# Fitting a nanobody to the helices of a CarD-like protein

The starting design is a 121-residue nanobody that rests its CDR1 and CDR2 loops against a largely helical surface. Its target is a CarD-like/TRCF RNAP-interacting domain-containing protein from Coriobacteriia.

Target sequence: MYEVGQYIVHPGQGVCKVEEIVSDPVQVYMLMPVGGRHPMRISFPVASEGRLRPVLSRSEARQLIGEYDEMALEDFSCNSSALEEEHYKNEMRRGTCRDSVRIAKTFRKRIDDVRACNKKPPVVYERILKQARERSLAELAVALDVTPDDVSVMFRREMGEAEEN

Starting design: QVQLQESGGGLVQPGSSLRLSCAASGFVFDFYPMAWVRQAPGKGPEWVSSINAFTGKKWYATSVKGRFSISRDNPSKTLYLQMNSLRPEDSAVYYCARQTGGKESVEADYRGQGTQVTVSS

Predicted starting complex, target first:
């Protein structure tokens, strides 16, 4: 059972803070999503807590950032943009922070490759990248007790890329 | 407030070894890549070596590769440079730096006061 003040990952909402546990009549977590300008608390049955997972530990987050450069890309693709996007949304929803980081790395590469051919990237690629980035940076930021922008800087520093500053 | 304090420099003969240390405080040491930069009298700063925060990957200037070894101990917040087979051209003030540029860059947002290394034949 999760504790008040603990951060967890909700499959649809991403990182949330457990703000309260209410027993009346059934036991629920009152969750506050991290990020967003006007997030609203959501109730989540304690009986369904198997659908939640804890946020990465500090050491797990460090390992993920350190392994990013050598992380293999995902090569699933589909001629339907809608089916492709649903595939990656489901992977993010059911997967780990590492899965979201892999998706972000994958779609950054795809976008860059399309631009290298003097073409406009599909809007769906940008949408998938944005979702994967937001989800992974939010979780890593909580795990390391920093901001998502700080995490983005950490990734760039680890790869040794200075020109994009 | 960020502080970096180098130590371990000295006057040695060619072929000698020295180990430099840098004590860090005032920041979360294990989040930052670190570097050694050296500056000889009348010359601009020269990047020597870097070490990443999370992977511990290491990079060396061509002039020191195979002779120098960078390391870090995150629990003690200490950066090290083992310098072997020292040559007169290694004589410089050696600075510990919190690196902000690329891995082969002298760019840093903080560096220490430096420690003098003199290799005299």
């Amino acid at each position: 059972m999760y504790e008040v003040g603990q951060y967890i990952v909700h499959p649809g909402q991403g990182v949330c803070k457990v703000e309260e546990i209410v027993s009346d009549p059934v036991q629920v977590y009152m969750l506050m999503p991290v990020g967003g300008r006007h997030p609203m608390r959501i109730s989540f049955p304690v009986a369904s807590e198997g659908r939640l997972r804890p946020v990465l530990s500090r050491s797990e987050a460090r390992q993920l950032i350190g392994e990013y450069d050598e992380m293999a890309l995902e090569d699933f693709s589909c001629n339907s943009s809608a089916l492709e996007e649903e595939h990656y949304k489901n992977e993010m929803r059911r997967g780990t922070c590492r899965d979201s980081v892999r998706i972000a790395k994958t779609f950054r590469k795809r976008i860059d490759d399309v631009r290298a051919c003097n073409k406009k990237p599909p809007v769906v690629y940008e949408r998938i990248l944005k979702q994967a980035r937001e989800r992974s940076l939010a979780e890593l930021a909580v795990a390391l007790d920093v901001t998502p922008d700080d995490v983005s800087v950490m990734f760039r520093r680890e790869m040794g890329e200075a020109e994009e500053n | 407030q960020v502080q970096l304090q180098e130590s371990g420099g000295g006057l040695v003969q060619p072929g000698s070894s020295l180990r430099l240390s840098c004590a860090a405080s005032g920041f979360v040491f294990d989040f930052y890549p670190m570097a050694w930069v050296r500056q000889a009298p009348g010359k601009g700063p020269e990047w020597v070596s870097s070490i990443n925060a999370f992977t511990g990957k290491k990079w060396y200037a061509t002039s020191v590769k195979g002779r120098f070894s960078i390391s870090r101990d995150n629990p003690s917040k200490t950066l090290y440079l083992q310098m072997n087979s020292l040559r007169p051209e290694d004589s410089a003030v050696y600075y510990c730096a919190r690196q902000t540029g690329g891995k082969e860059s002298v760019e840093a947002d903080y560096r220490g006061q430096g420690t003098q290394v003199t290799v005299s034949s």

Numbering runs sequentially along each chain, without an antibody scheme. In CDR1, D30 forms salt bridges with target R58 and R62, F31 lies against target R58, L144 and M154, and Y32 and P33 lean on target R157. In CDR2, N52, A53 and F54 gather around target E158, T55 touches target G66, and K57 pairs with target D69 and E70.

All structures and binding effects here are computed, not measured. Each mutant is compared with the parent sequence, the best design up to that point.

## CDR2 around target E158

Problem: Binder F54 contacts target R62, I65, M154 and E158. Is the F54K mutant predicted to be a stronger binder?

Solution: No, it is predicted to be far weaker. It has no reliable pose, perhaps because a charged lysine suits this partly hydrophobic site poorly.

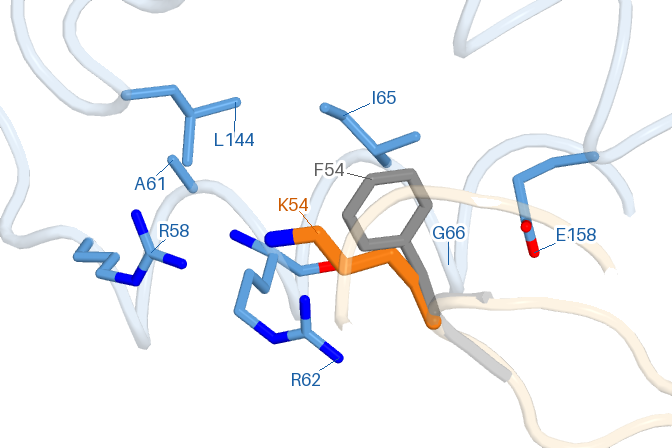
F54K laid onto the parent's pose near target R62, I65 and E158, with the old side chain gray, the new one orange and target residues blue. In every panel, a dashed line is a polar contact in that particular model; the description keeps to bonds found in a majority of the models.

Problem: Binder N52 touches target E158 and hydrogen-bonds to its backbone and side chain. Does N52L help or hurt?

Solution: It helps predicted binding, and N52L joins the parent sequence. Leucine gives up those hydrogen bonds but stays against E158. The pose shifts, and binder T55 now hydrogen-bonds to that glutamate, so the benefit may come from how the loop settles.

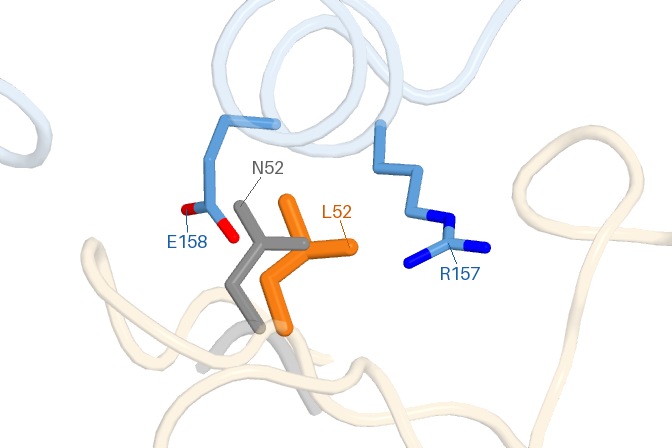
N52L beside target R157 and E158.

Problem: Binder L52 rests on target E158. Does L52I make the nanobody stick better?

Solution: No, it makes modelled binding much worse. Isoleucine still touches E158, but the pose moves and binder T55 loses its side-chain hydrogen bond to that residue. Branching closer to the backbone may unsettle the loop.

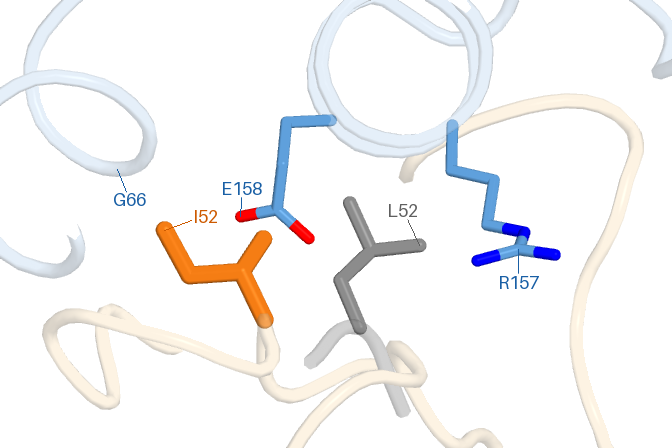
L52I with target G66, R157 and E158.

## Where CDR1 and CDR2 meet the helices

Problem: Binder F31 lies against target R58, L144, V146 and M154. Is F31L expected to bind more strongly?

Solution: No, it is expected to bind about as well, and the parent sequence keeps F31. Leucine reaches only M154, which suggests that a smaller hydrophobic contact is enough here.

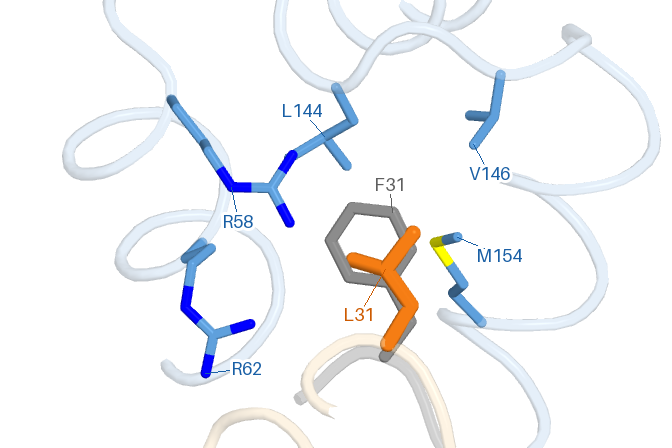
F31L among target R58, L144, V146 and M154.

Problem: The backbone of binder A53 hydrogen-bonds to target R62 and E158. Does A53G help or hurt?

Solution: It hurts predicted binding badly, leaving no dependable pose. Glycine can make the same backbone bonds in principle, but its flexibility may make them harder to hold in place.

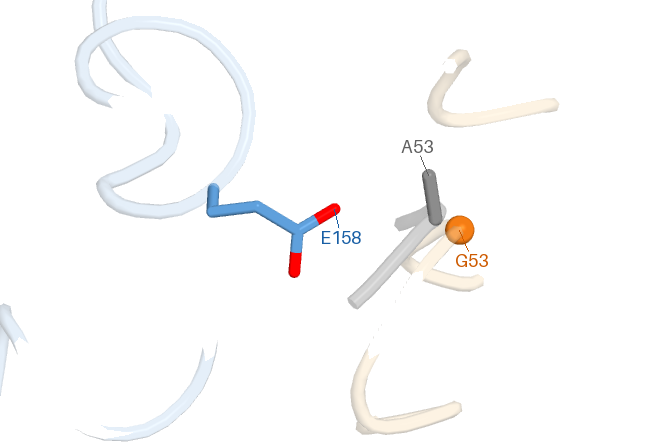
A53G next to target E158.

Problem: A53N puts a larger, polar side chain on that same backbone link to target R62 and E158. Does it improve the grip?

Solution: No, computed binding is much worse. No convincing pose emerges, and one plausible reading is that there is little room beyond alanine's methyl group.

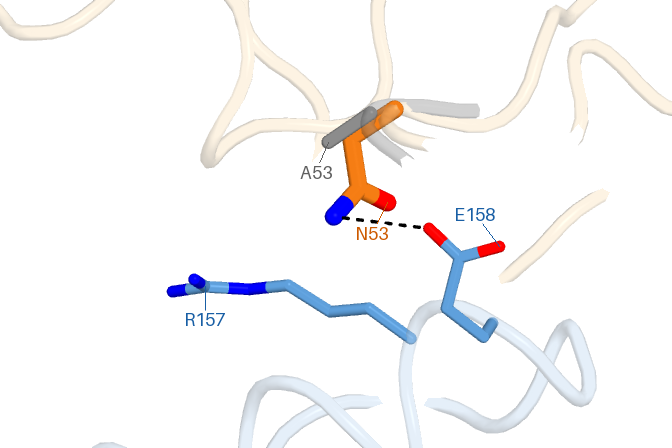
A53N near target R157 and E158.

Problem: Binder D30 forms salt bridges with target R58 and R62. Is D30G a stronger binder in the model?

Solution: No, it is modelled as far weaker. The pose shifts, and glycine retains only a backbone hydrogen bond to R62. Losing the charge pairing is the likely cost.

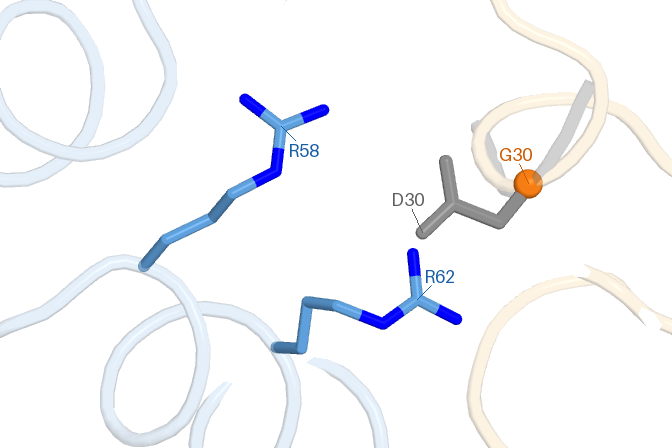
D30G facing target R58 and R62.

## CDR2 between target R62, G66 and E158

Problem: The ring of binder F54 sits among target R62, I65, M154 and E158. Does enlarging it with F54W help or hurt?

Solution: It hurts predicted binding severely. There is no trustworthy pose to inspect, but tryptophan may be too bulky for the site.

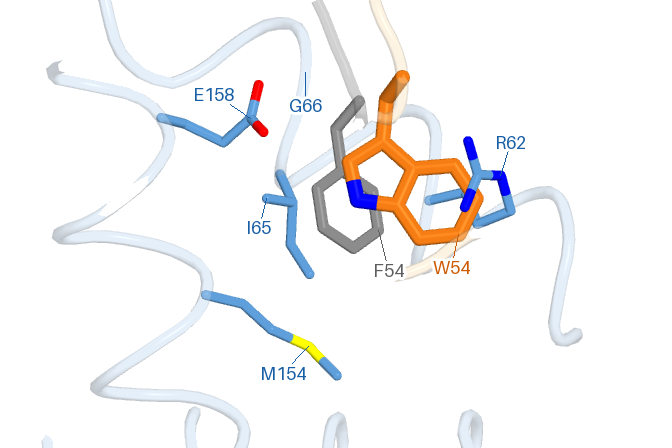
F54W overlaid on the parent's pose, with target R62, I65, M154 and E158.

Problem: Binder T55 touches target G66 and hydrogen-bonds to target E158 through both backbone and side chain. Does T55S make the nanobody stick better?

Solution: Yes, it greatly improves predicted binding, and the parent sequence now carries N52L/T55S. Serine makes the same contacts, so these do not explain the gain. Dropping a methyl group may let the hydroxyl sit more comfortably.

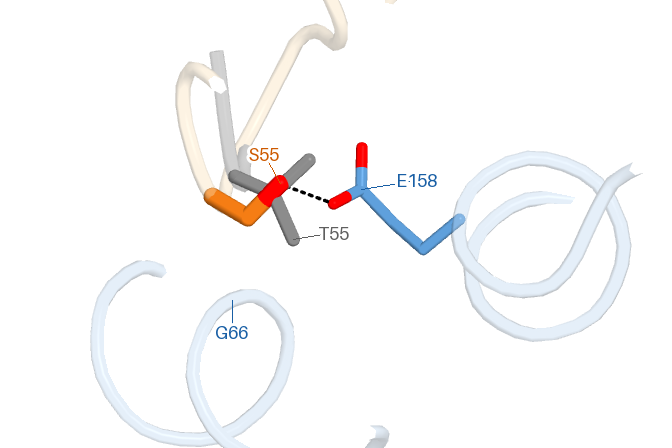
T55S beside target G66 and E158.

Problem: F54G removes the binder side chain that meets target R62, I65, M154 and E158. Is this mutant predicted to be stronger?

Solution: No, the prediction is far weaker binding. The backbone hydrogen bond to E158 survives, but the packing disappears and binder A53 loses its bond to target R62. The ring probably steadies its neighbour as well as filling space.

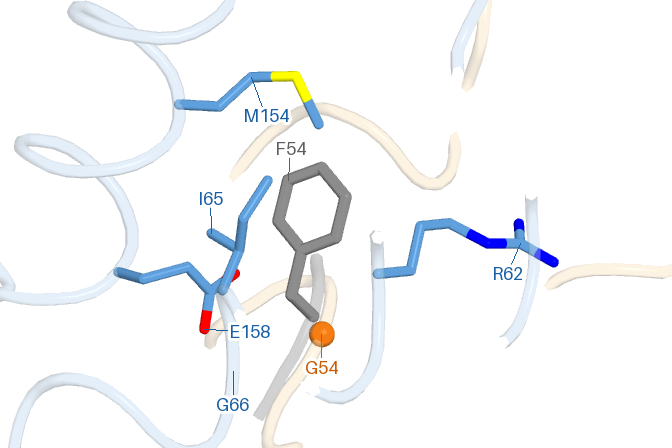
F54G with target R62, I65, M154 and E158.

Problem: Binder A53 holds target R62 and E158 through its backbone. Does A53R help or hurt?

Solution: It hurts computed binding greatly, and the pose is uncertain. Together with glycine and asparagine, arginine suggests that this position needs both small size and backbone restraint.

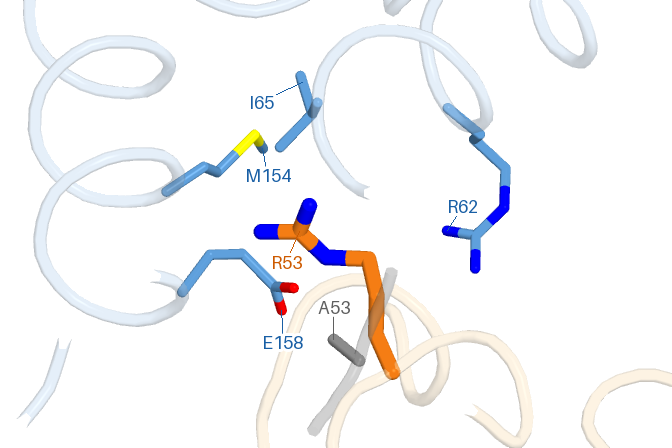
A53R laid onto the parent's pose near target R62, I65, M154 and E158.

Problem: F54V swaps the binder's ring, which contacts target R62, I65, M154 and E158, for a short branched group. Does it stick better?

Solution: No, modelled binding falls sharply. Valine touches target R62, G66 and E158 but misses I65 and M154, while binder F31 loses target R58 and L144. Hydrophobicity without reach seems insufficient.

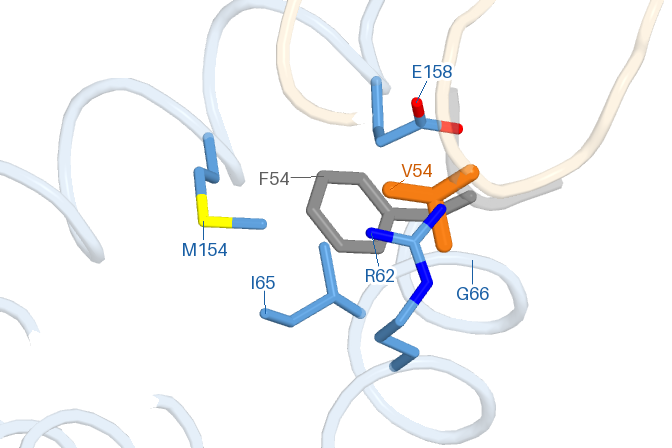
F54V among target R62, I65, G66, M154 and E158.

## CDR3 and the edge of the site

Problem: Binder K103 has no steady contact with the target. Is K103P expected to be a stronger binder?

Solution: No, it is expected to bind about as well, so K103 stays. Proline picks up a contact with target G160, apparently with little net benefit.

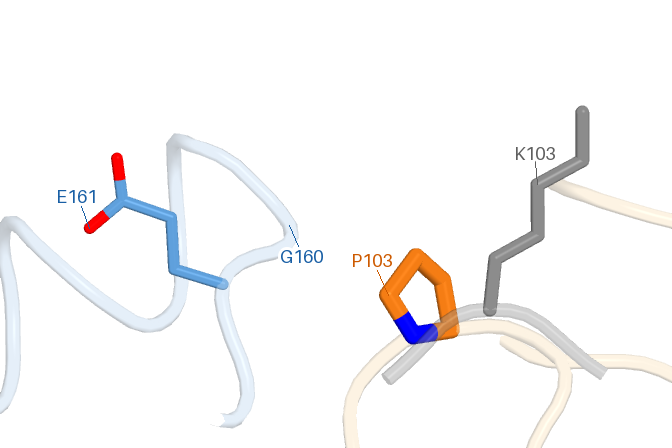
K103P near target G160 and E161.

## Charge and shape across CDR1 and CDR2

Problem: Binder D30 offers a negative charge to target R58 and R62. Does reversing it with D30K help or hurt?

Solution: It hurts predicted binding badly. Lysine keeps the packing and backbone bond with R62, but the salt bridges go and its positive charge sits near R58, which binder F31 no longer touches. As with D30G, the missing acid probably matters, here with repulsion added.

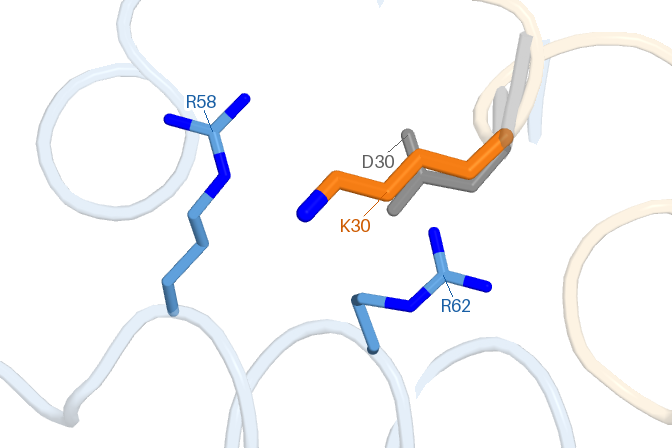
D30K facing target R58 and R62.

Problem: Binder F54 nestles against target R62, I65, M154 and E158. Does F54R tighten the hold?

Solution: No, it makes computed binding much worse. The nanobody takes a different pose, with arginine forming a salt bridge to target D145 and a hydrogen bond to the backbone of target A141. These apparently cannot replace the ring's original fit.

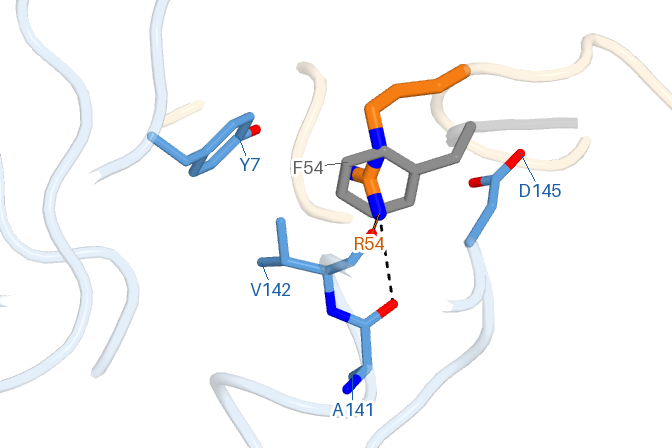
F54R with the parent laid onto the new pose, near target Y7, A141, V142 and D145.

Problem: Binder S55 touches target G66 and hydrogen-bonds to target E158. Is S55D a stronger binder in the model?

Solution: No, it is modelled as far weaker, with no reliable pose. Aspartate replaces a hydrogen-bond donor with a negative charge, which probably repels E158.

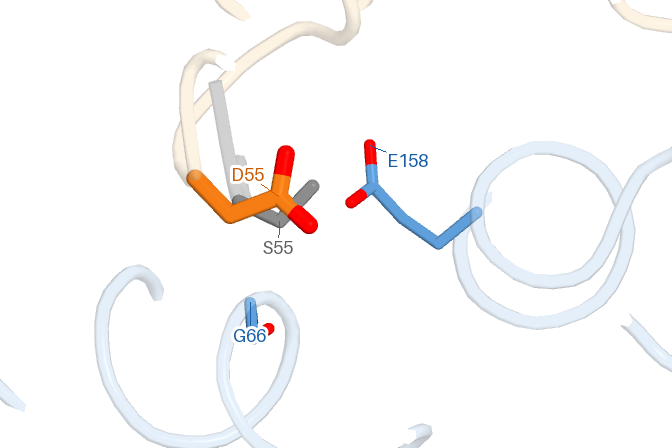
S55D overlaid on the parent's pose beside target G66 and E158.

Problem: Binder F31 covers target R58, L144, V146 and M154. Does F31R help or hurt?

Solution: It hurts predicted binding. Arginine still touches M154 and hydrogen-bonds to the backbone of L144, while its own backbone bonds to target R157. Since leucine is tolerated, the likely trouble is placing a charge on a hydrophobic patch.

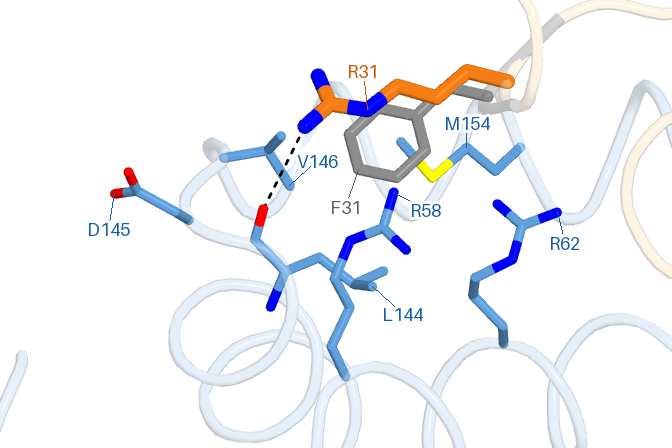
F31R among target R58, L144, V146 and M154.

Problem: F54L offers target R62, I65, M154 and E158 an aliphatic side chain in place of the ring they touch. Does the nanobody stick better?

Solution: No, modelled binding is much worse. Leucine keeps R62, I65 and E158 but misses M154. Binder K57 gains packing against target E70, yet binder D30 loses its backbone bond to target R62, and binder F31 loses target R58 and L144. Phenylalanine's shape appears to help seat CDR1 too.

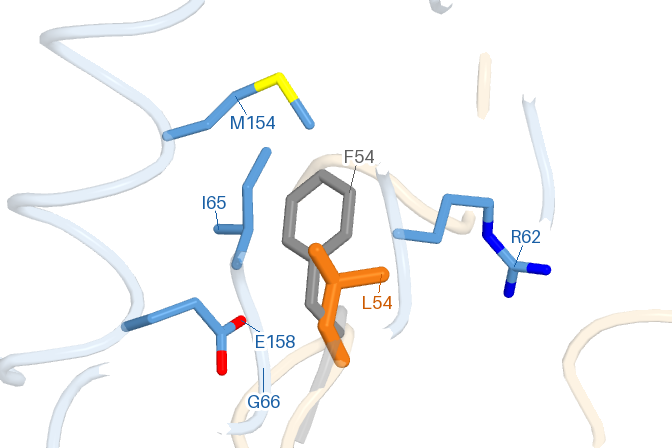
F54L with target R62, I65, M154 and E158.

## What this target wants

The best design in the series is N52L/T55S, which has a confidently modelled interface and is predicted to bind far better than the start.

Final design: QVQLQESGGGLVQPGSSLRLSCAASGFVFDFYPMAWVRQAPGKGPEWVSSILAFSGKKWYATSVKGRFSISRDNPSKTLYLQMNSLRPEDSAVYYCARQTGGKESVEADYRGQGTQVTVSS

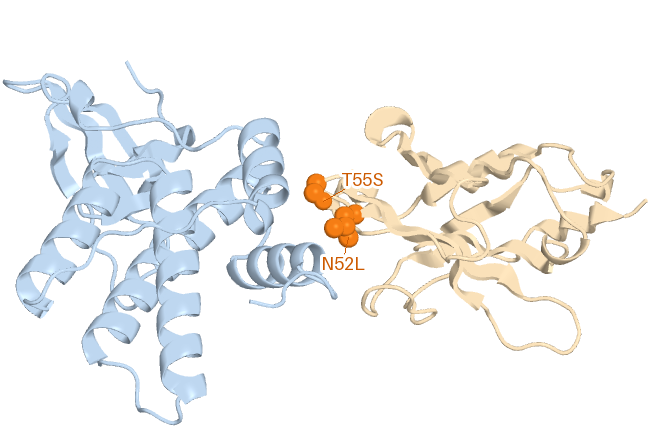
The whole final complex, with the target pale blue, the binder pale orange and the N52L/T55S side chains as orange spheres.

The predictions favor an interface carried by CDR1 and CDR2. In CDR1, they favor aspartate at binder position 30, facing target R58 and R62, and a hydrophobic residue at 31, where phenylalanine and leucine do about equally well.

In CDR2, they favor a close fit around target E158: leucine at binder position 52, alanine at 53, phenylalanine at 54 reaching target I65 and M154, and serine's small hydroxyl side chain at 55. Binder Y32, P33 and K57 also make contacts, though no mutant tests them.

The predictions argue against positive charge at binder positions 30, 31, 53 and 54, negative charge at 55, and glycine at 30, 53 or 54. Even conservative swaps deserve caution, since isoleucine at 52 and leucine or tryptophan at 54 keep the hydrophobic character yet are predicted to bind far worse.